The target is a DUF493 domain-containing protein from Sporocytophaga.

Target sequence: MEDKKFKGLQERLEKLSWPSIYMFKFIVPTEKEKELVDIFEGRITEKKYSQKGNYVSVTSTFAVESGDSVLHYYKEASKIEGVVAL

Starting minibinder sequence: NLSLEEMLSGLISLPSMLKKGKSFKDFEESKNELAEHIIEEQKDNPMFSAEEIRQEFKKIIAEAKKELQ

A model of the two together, with the target as the first chain:
């Protein structure tokens, strides 16, 4: 598990019932869009570009089996330079 | 729900942008654009006010400007 960065999120996820529908939303620089989309294997529900087009937000909402599975997606997304997790 | 620190933990740094041939002005404009995009994207479930987000980005920009010294 990634160290202190995700501890607060992990604690919040432990309070939820699983499996559950979870909404992931991340913002990346537009040139990183493919890297982000690939993490979710095409399960993208929405994309929205910033005013000048330099950033894209990607929403992926689907049934997730556990909090650990949610953390996996956050850890993978966090490897992308410039990512913002919402 | 994420904290503000968790939400912004992966931002592209000024040194990284300088290595790509961008200016401090480019960094500033990019960060302001990102701040406004975050404000819009969290609008339906706001964790932070627009003012809180803008102030955090102003702080990030000011701190980066000091590092140019």
């Amino acid at each position: 598990m990634e160290d202190k960065k995700f501890k607060g999120l992990q604690e919040r996820l432990e309070k939820l019932s699983w499996p559950s529908i979870y909404m992931f939303k991340f913002i990346v620089p537009t040139e990183k869009e493919k890297e982000l989309v690939d993490i979710f294997e095409g399960r993208i529900t929405e994309k929205k570009y910033s005013q000048k087009g330099n950033y894209v937000s990607v929403t992926s909402t689907f049934a997730v089996e556990s909090g650990d599975s949610v953390l996996h997606y956050y850890k993978e997304a966090s490897k992308i330079e410039g990512v913002v997790a919402l | 729900n994420l904290s503000l620190e968790e939400m912004l933990s992966g931002l592209i740094s000024l040194p990284s942008m300088l290595k790509k041939g961008k200016s401090f002005k480019d960094f500033e404009e990019s960060k302001n654009e990102l701040a406004e995009h975050i404000i819009e994207e969290q609008k339906d479930n706001p964790m932070f006010s627009a003012e809180e987000i803008r102030q955090e980005f102003k702080k990030i920009i000011a701190e980066a400007k000091k590092e140019l010294q």

All structures and binding changes here were computed rather than measured, with each variant judged by how a structure prediction model scored its interface.

## Variant 1: G10A, E33P, E41D

The binder's Gly10 shared a backbone hydrogen bond with the target's Gly82, its Glu33 hydrogen-bonded to the target's Ser50–Asn54 loop, and its Glu41 formed salt bridges with target Lys25 and Lys48. With all three replaced, the variant scored far below the starting design, which remained the template. The model could not place the binder reliably. Proline may have disturbed the helix, and aspartate has less reach than glutamate, but the effects could not be separated.

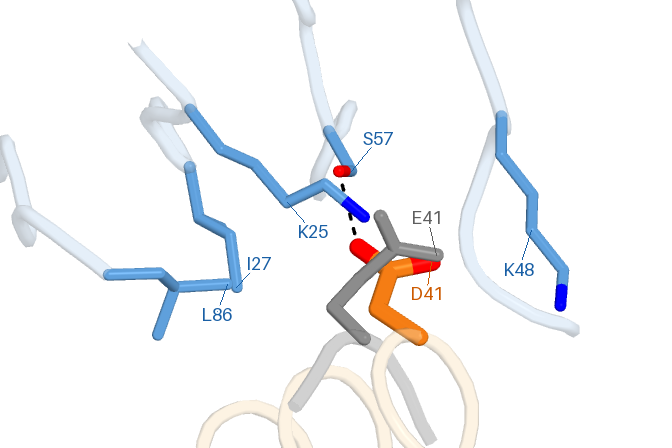
E41D is shown near target Lys25, Lys48 and Ser57, with the old side chain gray, the new one orange and target residues blue. Here and below, any dashes link polar atoms that lie close in one sampled model; only those that persist from model to model count as bonds in the text.

## Variant 2: H37F

His37, in the binder's third helix, lay against the target's Ile27, Lys48, Tyr49, Ser50 and Ser57 and hydrogen-bonded to the Lys48 backbone. Phenylalanine scored above it, and H37F entered the template. The new ring gave up the hydrogen bond but kept those neighbors and also reached target Tyr55 and Val56. Fuller nonpolar contact with these strands probably outweighed the lost bond.

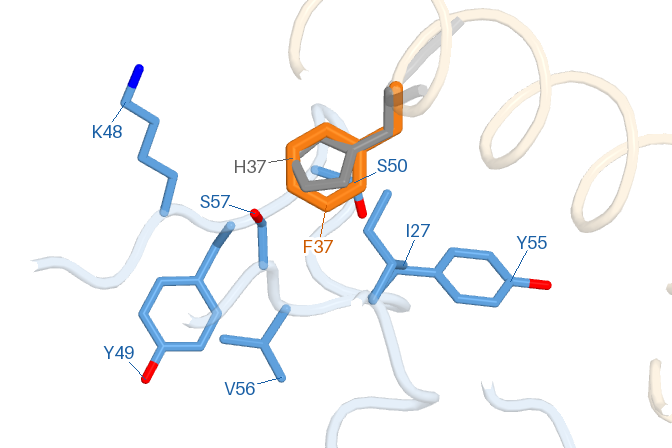
H37F is shown among target Ile27, Lys48, Tyr49, Tyr55 and Val56.

## Variant 3: L34M

Leu34, a turn earlier in the same binder helix, rested on the target's Tyr55 and Val84. Methionine scored about level with the template and was not kept. It added contact with target Ile27, but leucine apparently covered this hydrophobic patch well enough already.

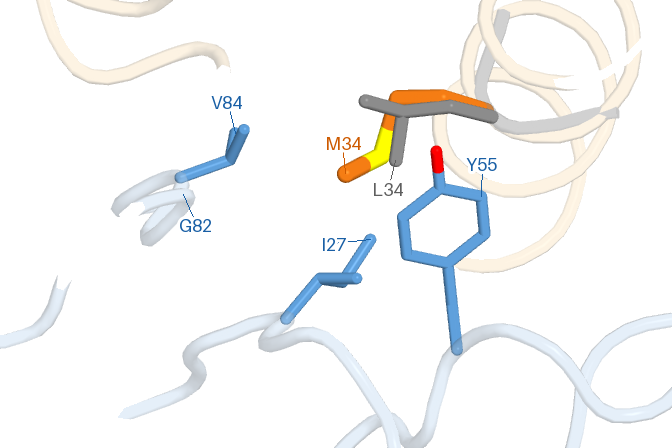
L34M is shown beside target Ile27, Tyr55 and Val84.

## Variant 4: L34I

Isoleucine next replaced the binder's Leu34 over target Tyr55 and Val84. The score hardly moved, and leucine stayed. Isoleucine also reached target Ile27, suggesting that the site tolerated different nonpolar shapes of similar size.

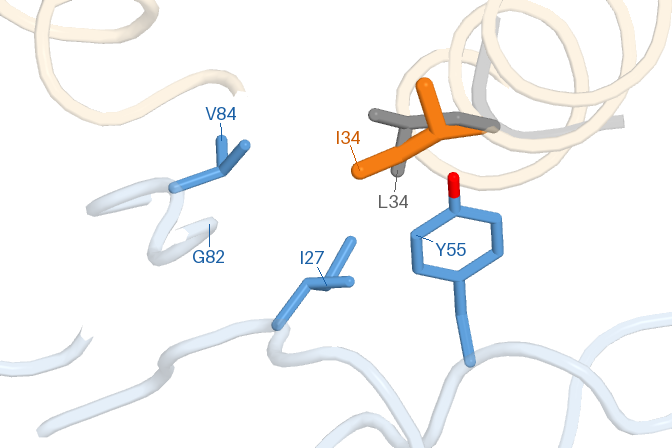
L34I is shown with target Ile27, Tyr55 and Val84.

## Variant 5: F37W

The binder's Phe37, set against target Ile27, Lys48–Ser50 and Tyr55–Ser57, became tryptophan. This variant fell below the template. The larger ring lost target Tyr55 and Val56, while the binder's Glu33 lost hydrogen bonds to the backbone of target Lys52 and Asn54. Tryptophan was probably too bulky to settle in without disturbing that neighbor.

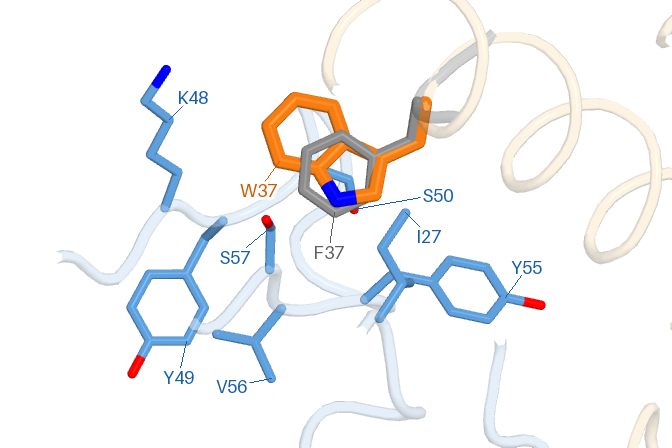
F37W is shown near target Ile27, Ser50, Tyr55 and Val56.

## Variant 6: N1Q, I12P, A64V

In the binder, Asn1 grazed target Gly8 and Arg12, the loop residue Ile12 lay against target Pro29, Glu81 and Gly82, and Ala64 had no lasting contact. Together the substitutions scored below the template. Gln1 only brushed target Arg12, Val64 stayed off the target, and Pro12 kept only target Gly82. The reduced contact at position 12 was a plausible cause, though it was not isolated.

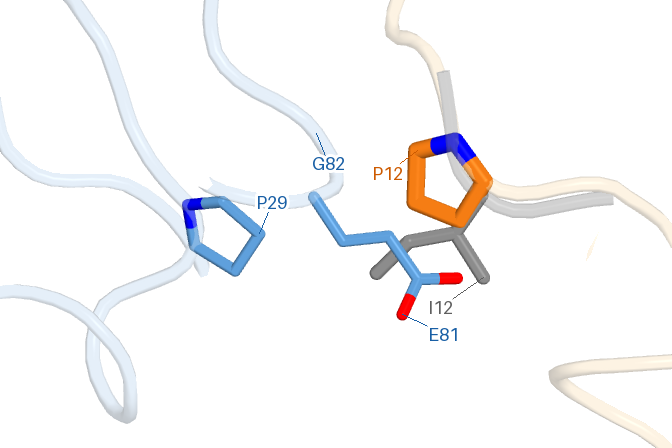
I12P is shown beside target Pro29, Glu81 and Gly82.

## Variant 7: L2E, I12Y, E41W

The binder's Leu2 skimmed target Lys5, its Ile12 met target Pro29, Glu81 and Gly82, and its Glu41 paired with target Lys25 and Lys48. Replacing them sent the score far below the template's. Glu2 gained a salt bridge with target Arg12, but Tyr12 made no stable contact. Trp41 leaned on target Lys25 and Leu86 without a charge to complement the lysines. The losses at positions 12 and 41 could both have contributed.

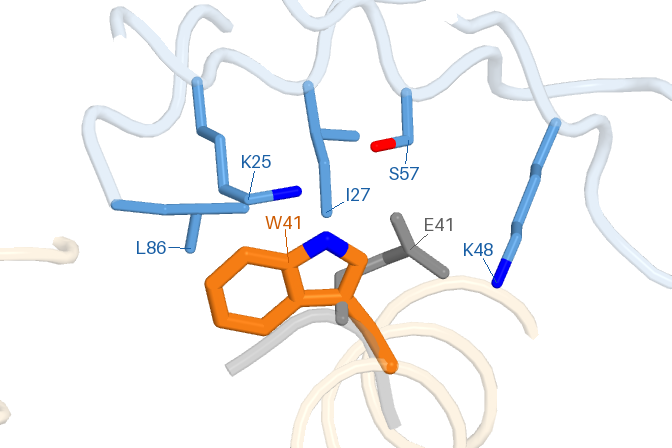
E41W is shown near target Lys25, Lys48, Ser57 and Leu86.

## Variant 8: E29D

Glu29, in the binder's third helix, only brushed the target's Lys52. Aspartate scored much the same and was not adopted. The shorter side chain lost that fleeting contact, which had evidently contributed little.

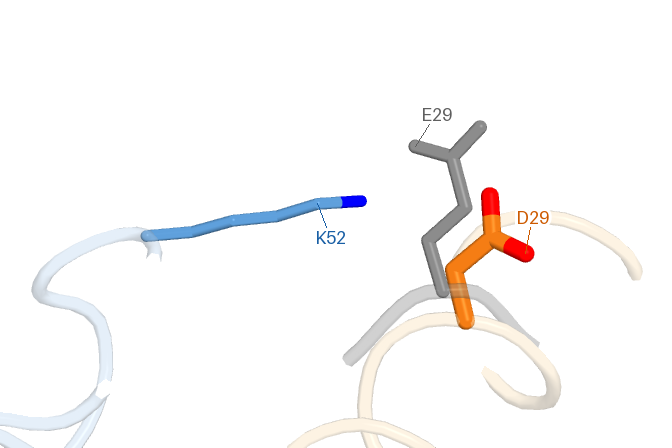
E29D is shown near target Lys52.

## Variant 9: N1S, G10A, F37L

These substitutions replaced the binder's Asn1, loosely near target Gly8 and Arg12, its Gly10, backbone-bonded to target Gly82, and its Phe37, against the target's strands. The variant scored on a par with the template, which was retained. Ser1 made a backbone hydrogen bond with target Arg12, Ala10 preserved the Gly82 bond, and Leu37 kept its predecessor's neighbors except target Tyr49 and Val56. Leucine may have been an adequate nonpolar stand-in, although the other changes could have masked a cost.

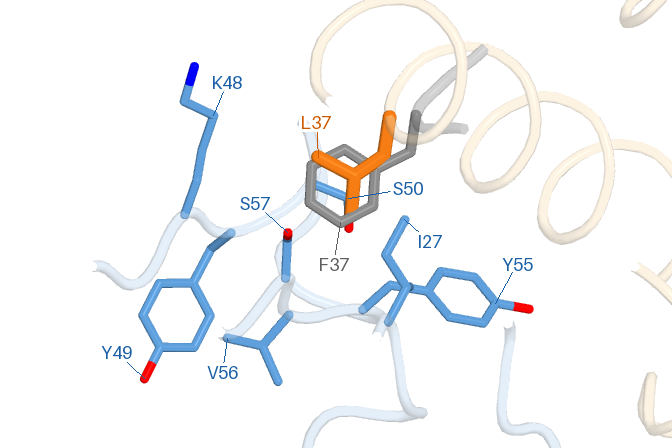
F37L is shown among target Ile27, Lys48, Tyr49, Tyr55 and Val56.

## Variant 10: I12H

The binder's Ile12, lying against target Pro29, Glu81 and Gly82, was changed to histidine. The result scored below the template. His12 still met target Pro29 and Glu81 but no longer Gly82. A polar ring may have suited this spot less well than a branched aliphatic side chain.

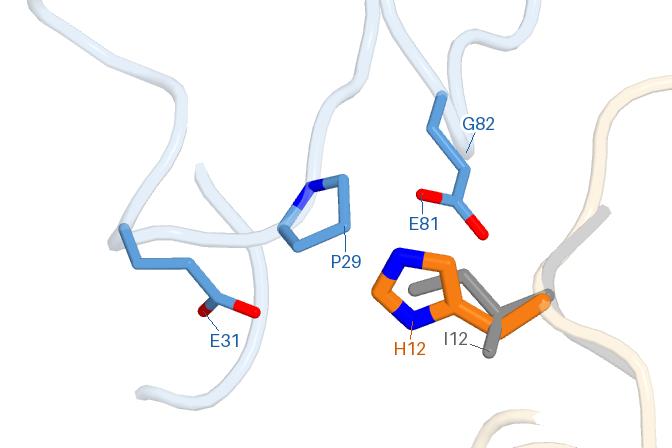
I12H is shown with target Pro29, Glu31, Glu81 and Gly82.

## Variant 11: G10N, S16E, F37H

The binder's Gly10 bonded to the target's Gly82 backbone, its Ser16 grazed target Glu81, and its Phe37 covered the strand site around target Ile27. Changing all three left the score about even, and none was carried forward. Asn10 added a hydrogen bond to the target's Ser78 backbone and contact with Val83. However, Glu16 put a negative charge near target Glu81, and His37 restored a residue that had already scored below phenylalanine. Gains and losses may have canceled.

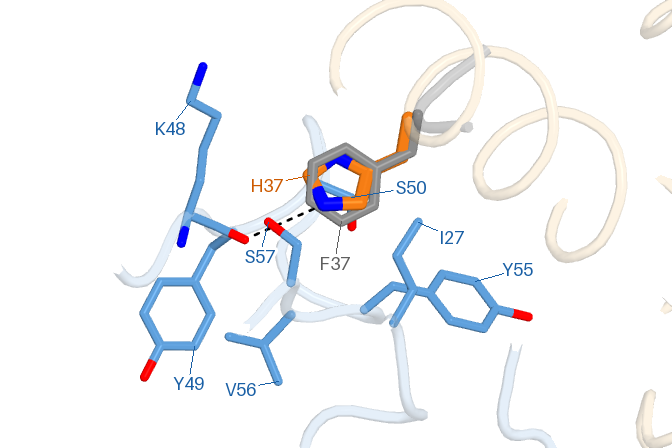
F37H is shown among target Ile27, Lys48, Tyr49 and Ser50.

## Variant 12: E29Q

Glutamine removed the charge of the binder's Glu29, which lay at the fringe of target Lys52. No real change in score followed, so glutamate stayed. Gln29 brushed the lysine just as lightly, suggesting that the charge mattered little.

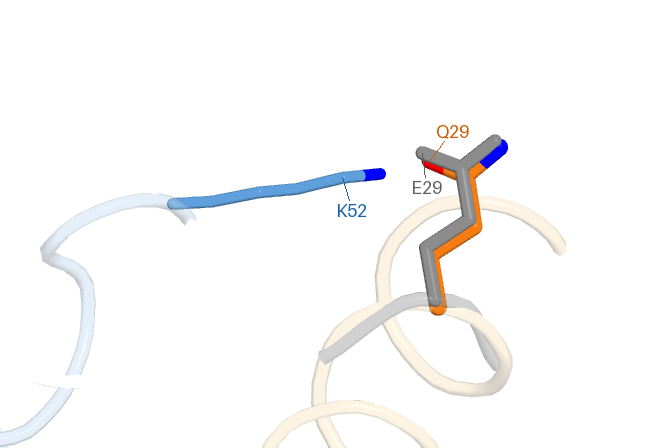
E29Q is shown near target Lys52.

## Variant 13: E33P

The binder's Glu33 hydrogen-bonded to target Ser50 and Asn54 and to the backbone of Lys52, Gly53 and Asn54. Proline, introduced alone this time, scored far below the template. It merely grazed target Tyr55, and the binder's Ser30 also lost its hydrogen bonds to that tyrosine. Proline cannot replace a carboxylate's hydrogen bonds and tends to distort helices, so both effects were likely at work. This substitution could by itself have accounted for the first variant's drop.

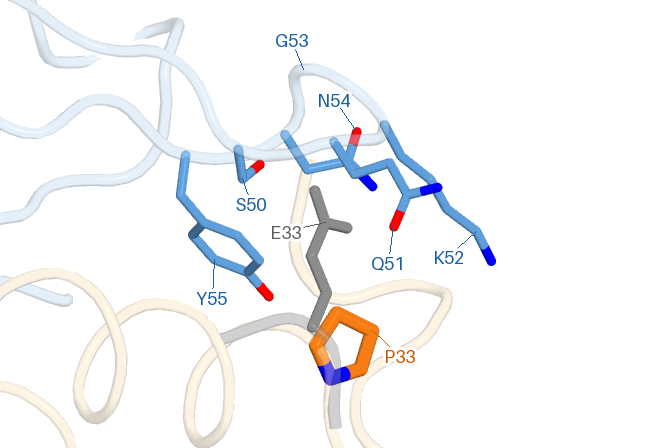
E33P is shown against the target's Ser50–Tyr55 segment.

## Variant 14: L11F, I12V, L34V

The binder's Leu11 skimmed target Gly82 and Val84, its Ile12 met target Pro29, Glu81 and Gly82, and its Leu34 rested on target Tyr55 and Val84. The triple substitution came in below the template. Phe11 had no persistent contact, Val12 kept only target Glu81, and Val34 only target Tyr55. Contact thinned at every changed site, leaving the cause unresolved.

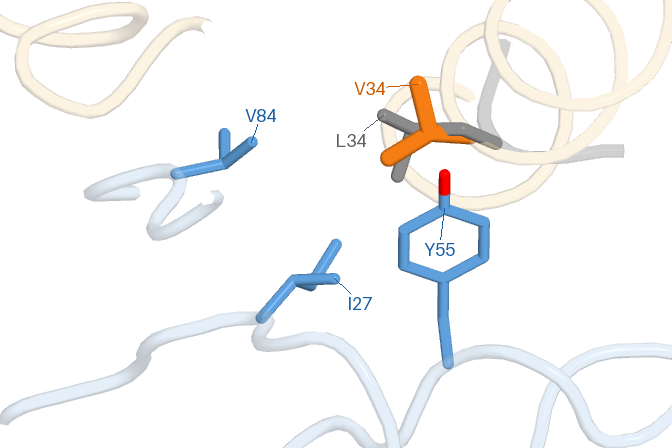
L34V is shown beside target Ile27, Tyr55 and Val84.

## Variant 15: L8F, S30I, F37Y

In the template, Leu8 touched target Val84, Ser30 hydrogen-bonded to target Tyr55, and Phe37 occupied the strand site. With these replaced, the score landed far below the template's. Phe8 still met target Val84, while Ile30 kept the backbone bond to Tyr55 but lost the side-chain one. Tyr37 made new hydrogen bonds to target Lys48 and Ser57, yet the binder's Glu33 lost its bonds to the target's Lys52 and Asn54 backbone. That echoed tryptophan and hinted at crowding, though tyrosine was not tested alone.

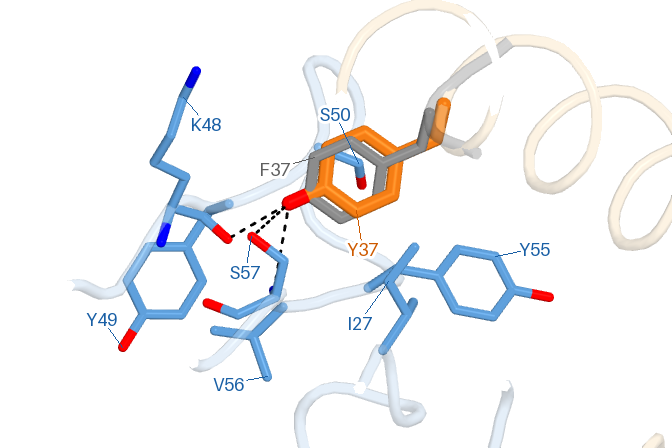
F37Y is shown among target Ile27, Lys48, Ser50, Tyr55 and Ser57.

## Variant 16: N1G, L2Y, G10N

The binder's Asn1 and Leu2 made only glancing contacts with target Lys5, Gly8 and Arg12, while its Gly10 held the backbone bond to target Gly82. This variant scored above the template and replaced it, carrying all three substitutions forward. Gly1 just brushed target Gly8, and Tyr2 hydrogen-bonded to the target's Ala85 backbone. Asn10 kept the Gly82 bond, touched target Val83 and hydrogen-bonded to the backbone of target Ser78 and Ile80. An amide side chain suits exposed backbone groups, and these added bonds probably helped, but no single substitution could be credited.

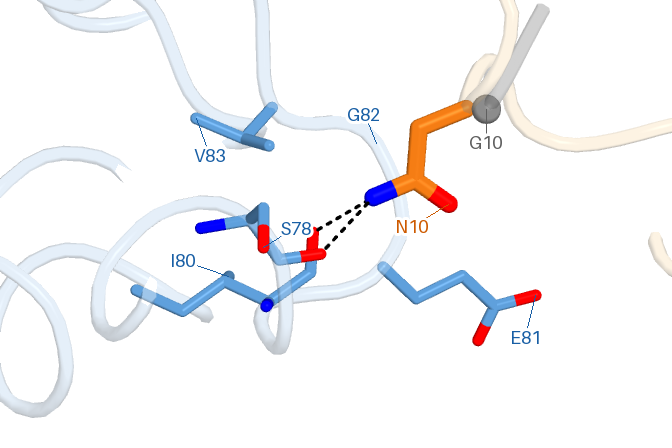
G10N is shown with target Ser78, Ile80, Gly82 and Val83.

## Variant 17: L11F

The binder's Leu11, in light contact with target Gly82 and Val84, became phenylalanine in the new template. The substitution scored below leucine. Phe11 grazed only target Gly82, and the binder's Ile12 lost contact with that glycine. These small shifts did not clearly explain the drop, though the ring may have been too bulky for the binder's loop.

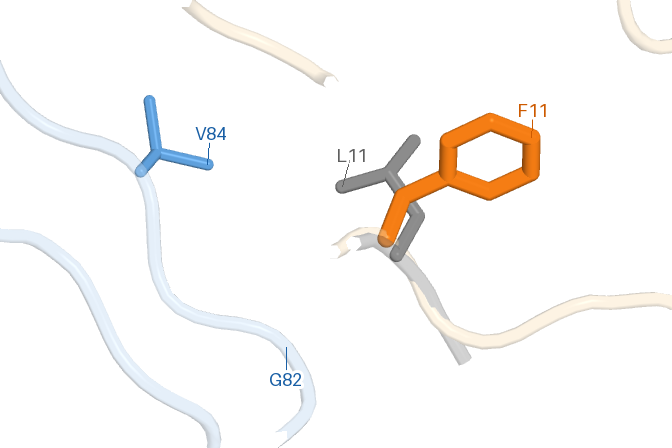
L11F is shown near target Gly82 and Val84.

## Variant 18: L11V

Valine was then tried in place of the binder's Leu11, beside target Gly82 and Val84. The two scored about equally, and leucine was retained. Val11 kept both light contacts, consistent with a position that tolerated a smaller aliphatic residue better than a ring.

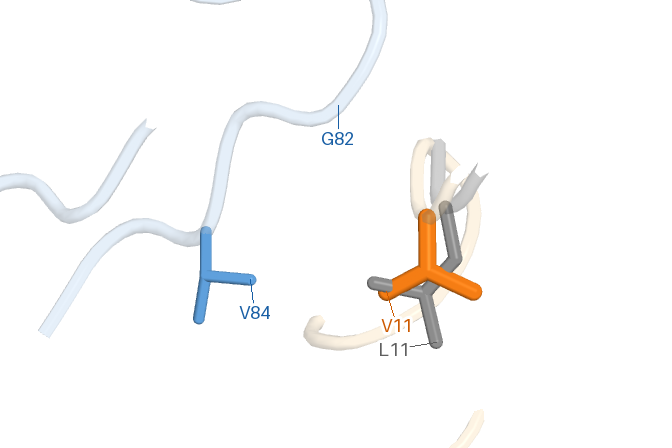
L11V is shown near target Gly82 and Val84.

## Variant 19: I12V

The binder's Ile12, now resting against target Glu81 and Gly82, was shortened to valine. Its score was essentially that of the template, which stayed unchanged. Val12 kept only target Glu81, while the binder's Ser16 gained a hydrogen bond to that glutamate. Side-chain contact with target Gly82 thus seemed dispensable, provided position 12 stayed branched and aliphatic.

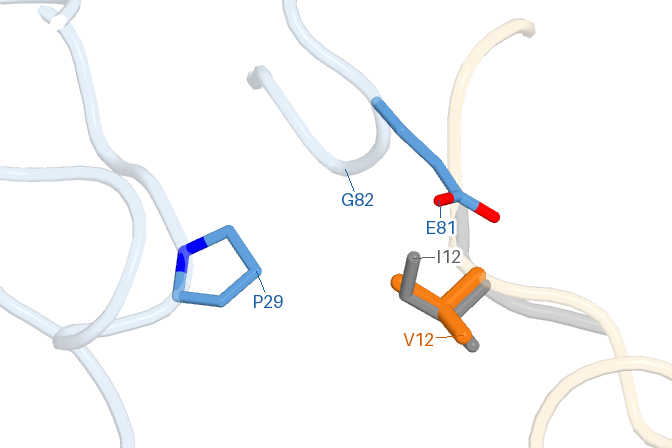
I12V is shown beside target Pro29, Glu81 and Gly82.

## The final design and the target's preferences

The best design was variant 16, which carried N1G, L2Y, G10N and H37F. It scored far above the starting design, with a confidently predicted interface.

Final sequence: GYSLEEMLSNLISLPSMLKKGKSFKDFEESKNELAEFIIEEQKDNPMFSAEEIRQEFKKIIAEAKKELQ

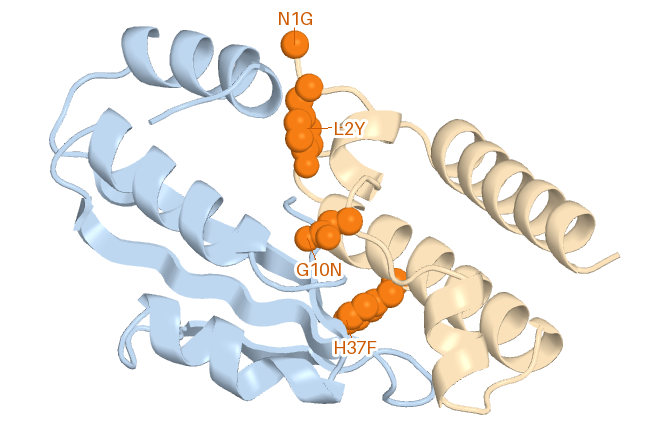
The final complex is shown with the target pale blue, the binder pale orange and the side chains that differ from the start as orange spheres.

The predictions favored a binder helix laid across the target's strands, with a hydrophobic center and polar anchors on either side. Phenylalanine at binder position 37 was the only substitution to raise the score alone. Leucine, isoleucine or methionine served at position 34, and the binder's Met7 and Ile38 covered target Val84. On one side, the binder's Glu33 gripped the target's Ser50–Asn54 loop and its Ser30 bonded to target Tyr55. On the other, its Glu41 paired with target Lys25 and Lys48, although that position was never varied alone.

Along the target's Ser78–Ala85 stretch, the predictions favored hydrogen bonds to the backbone, supplied by the binder's Asn10 and Tyr2 as part of one combined change. Binder positions 11 and 12 did best with branched aliphatic side chains, while position 29 was indifferent to the conservative changes tried.

The model disfavored proline at binder position 33, tryptophan at 37, phenylalanine at 11 and histidine at 12. Tyrosine at 37 and loss of Glu41 were also suspect, but appeared only in combinations. Extra contacts were no guarantee of better predicted binding, especially when the existing polar anchors were disturbed.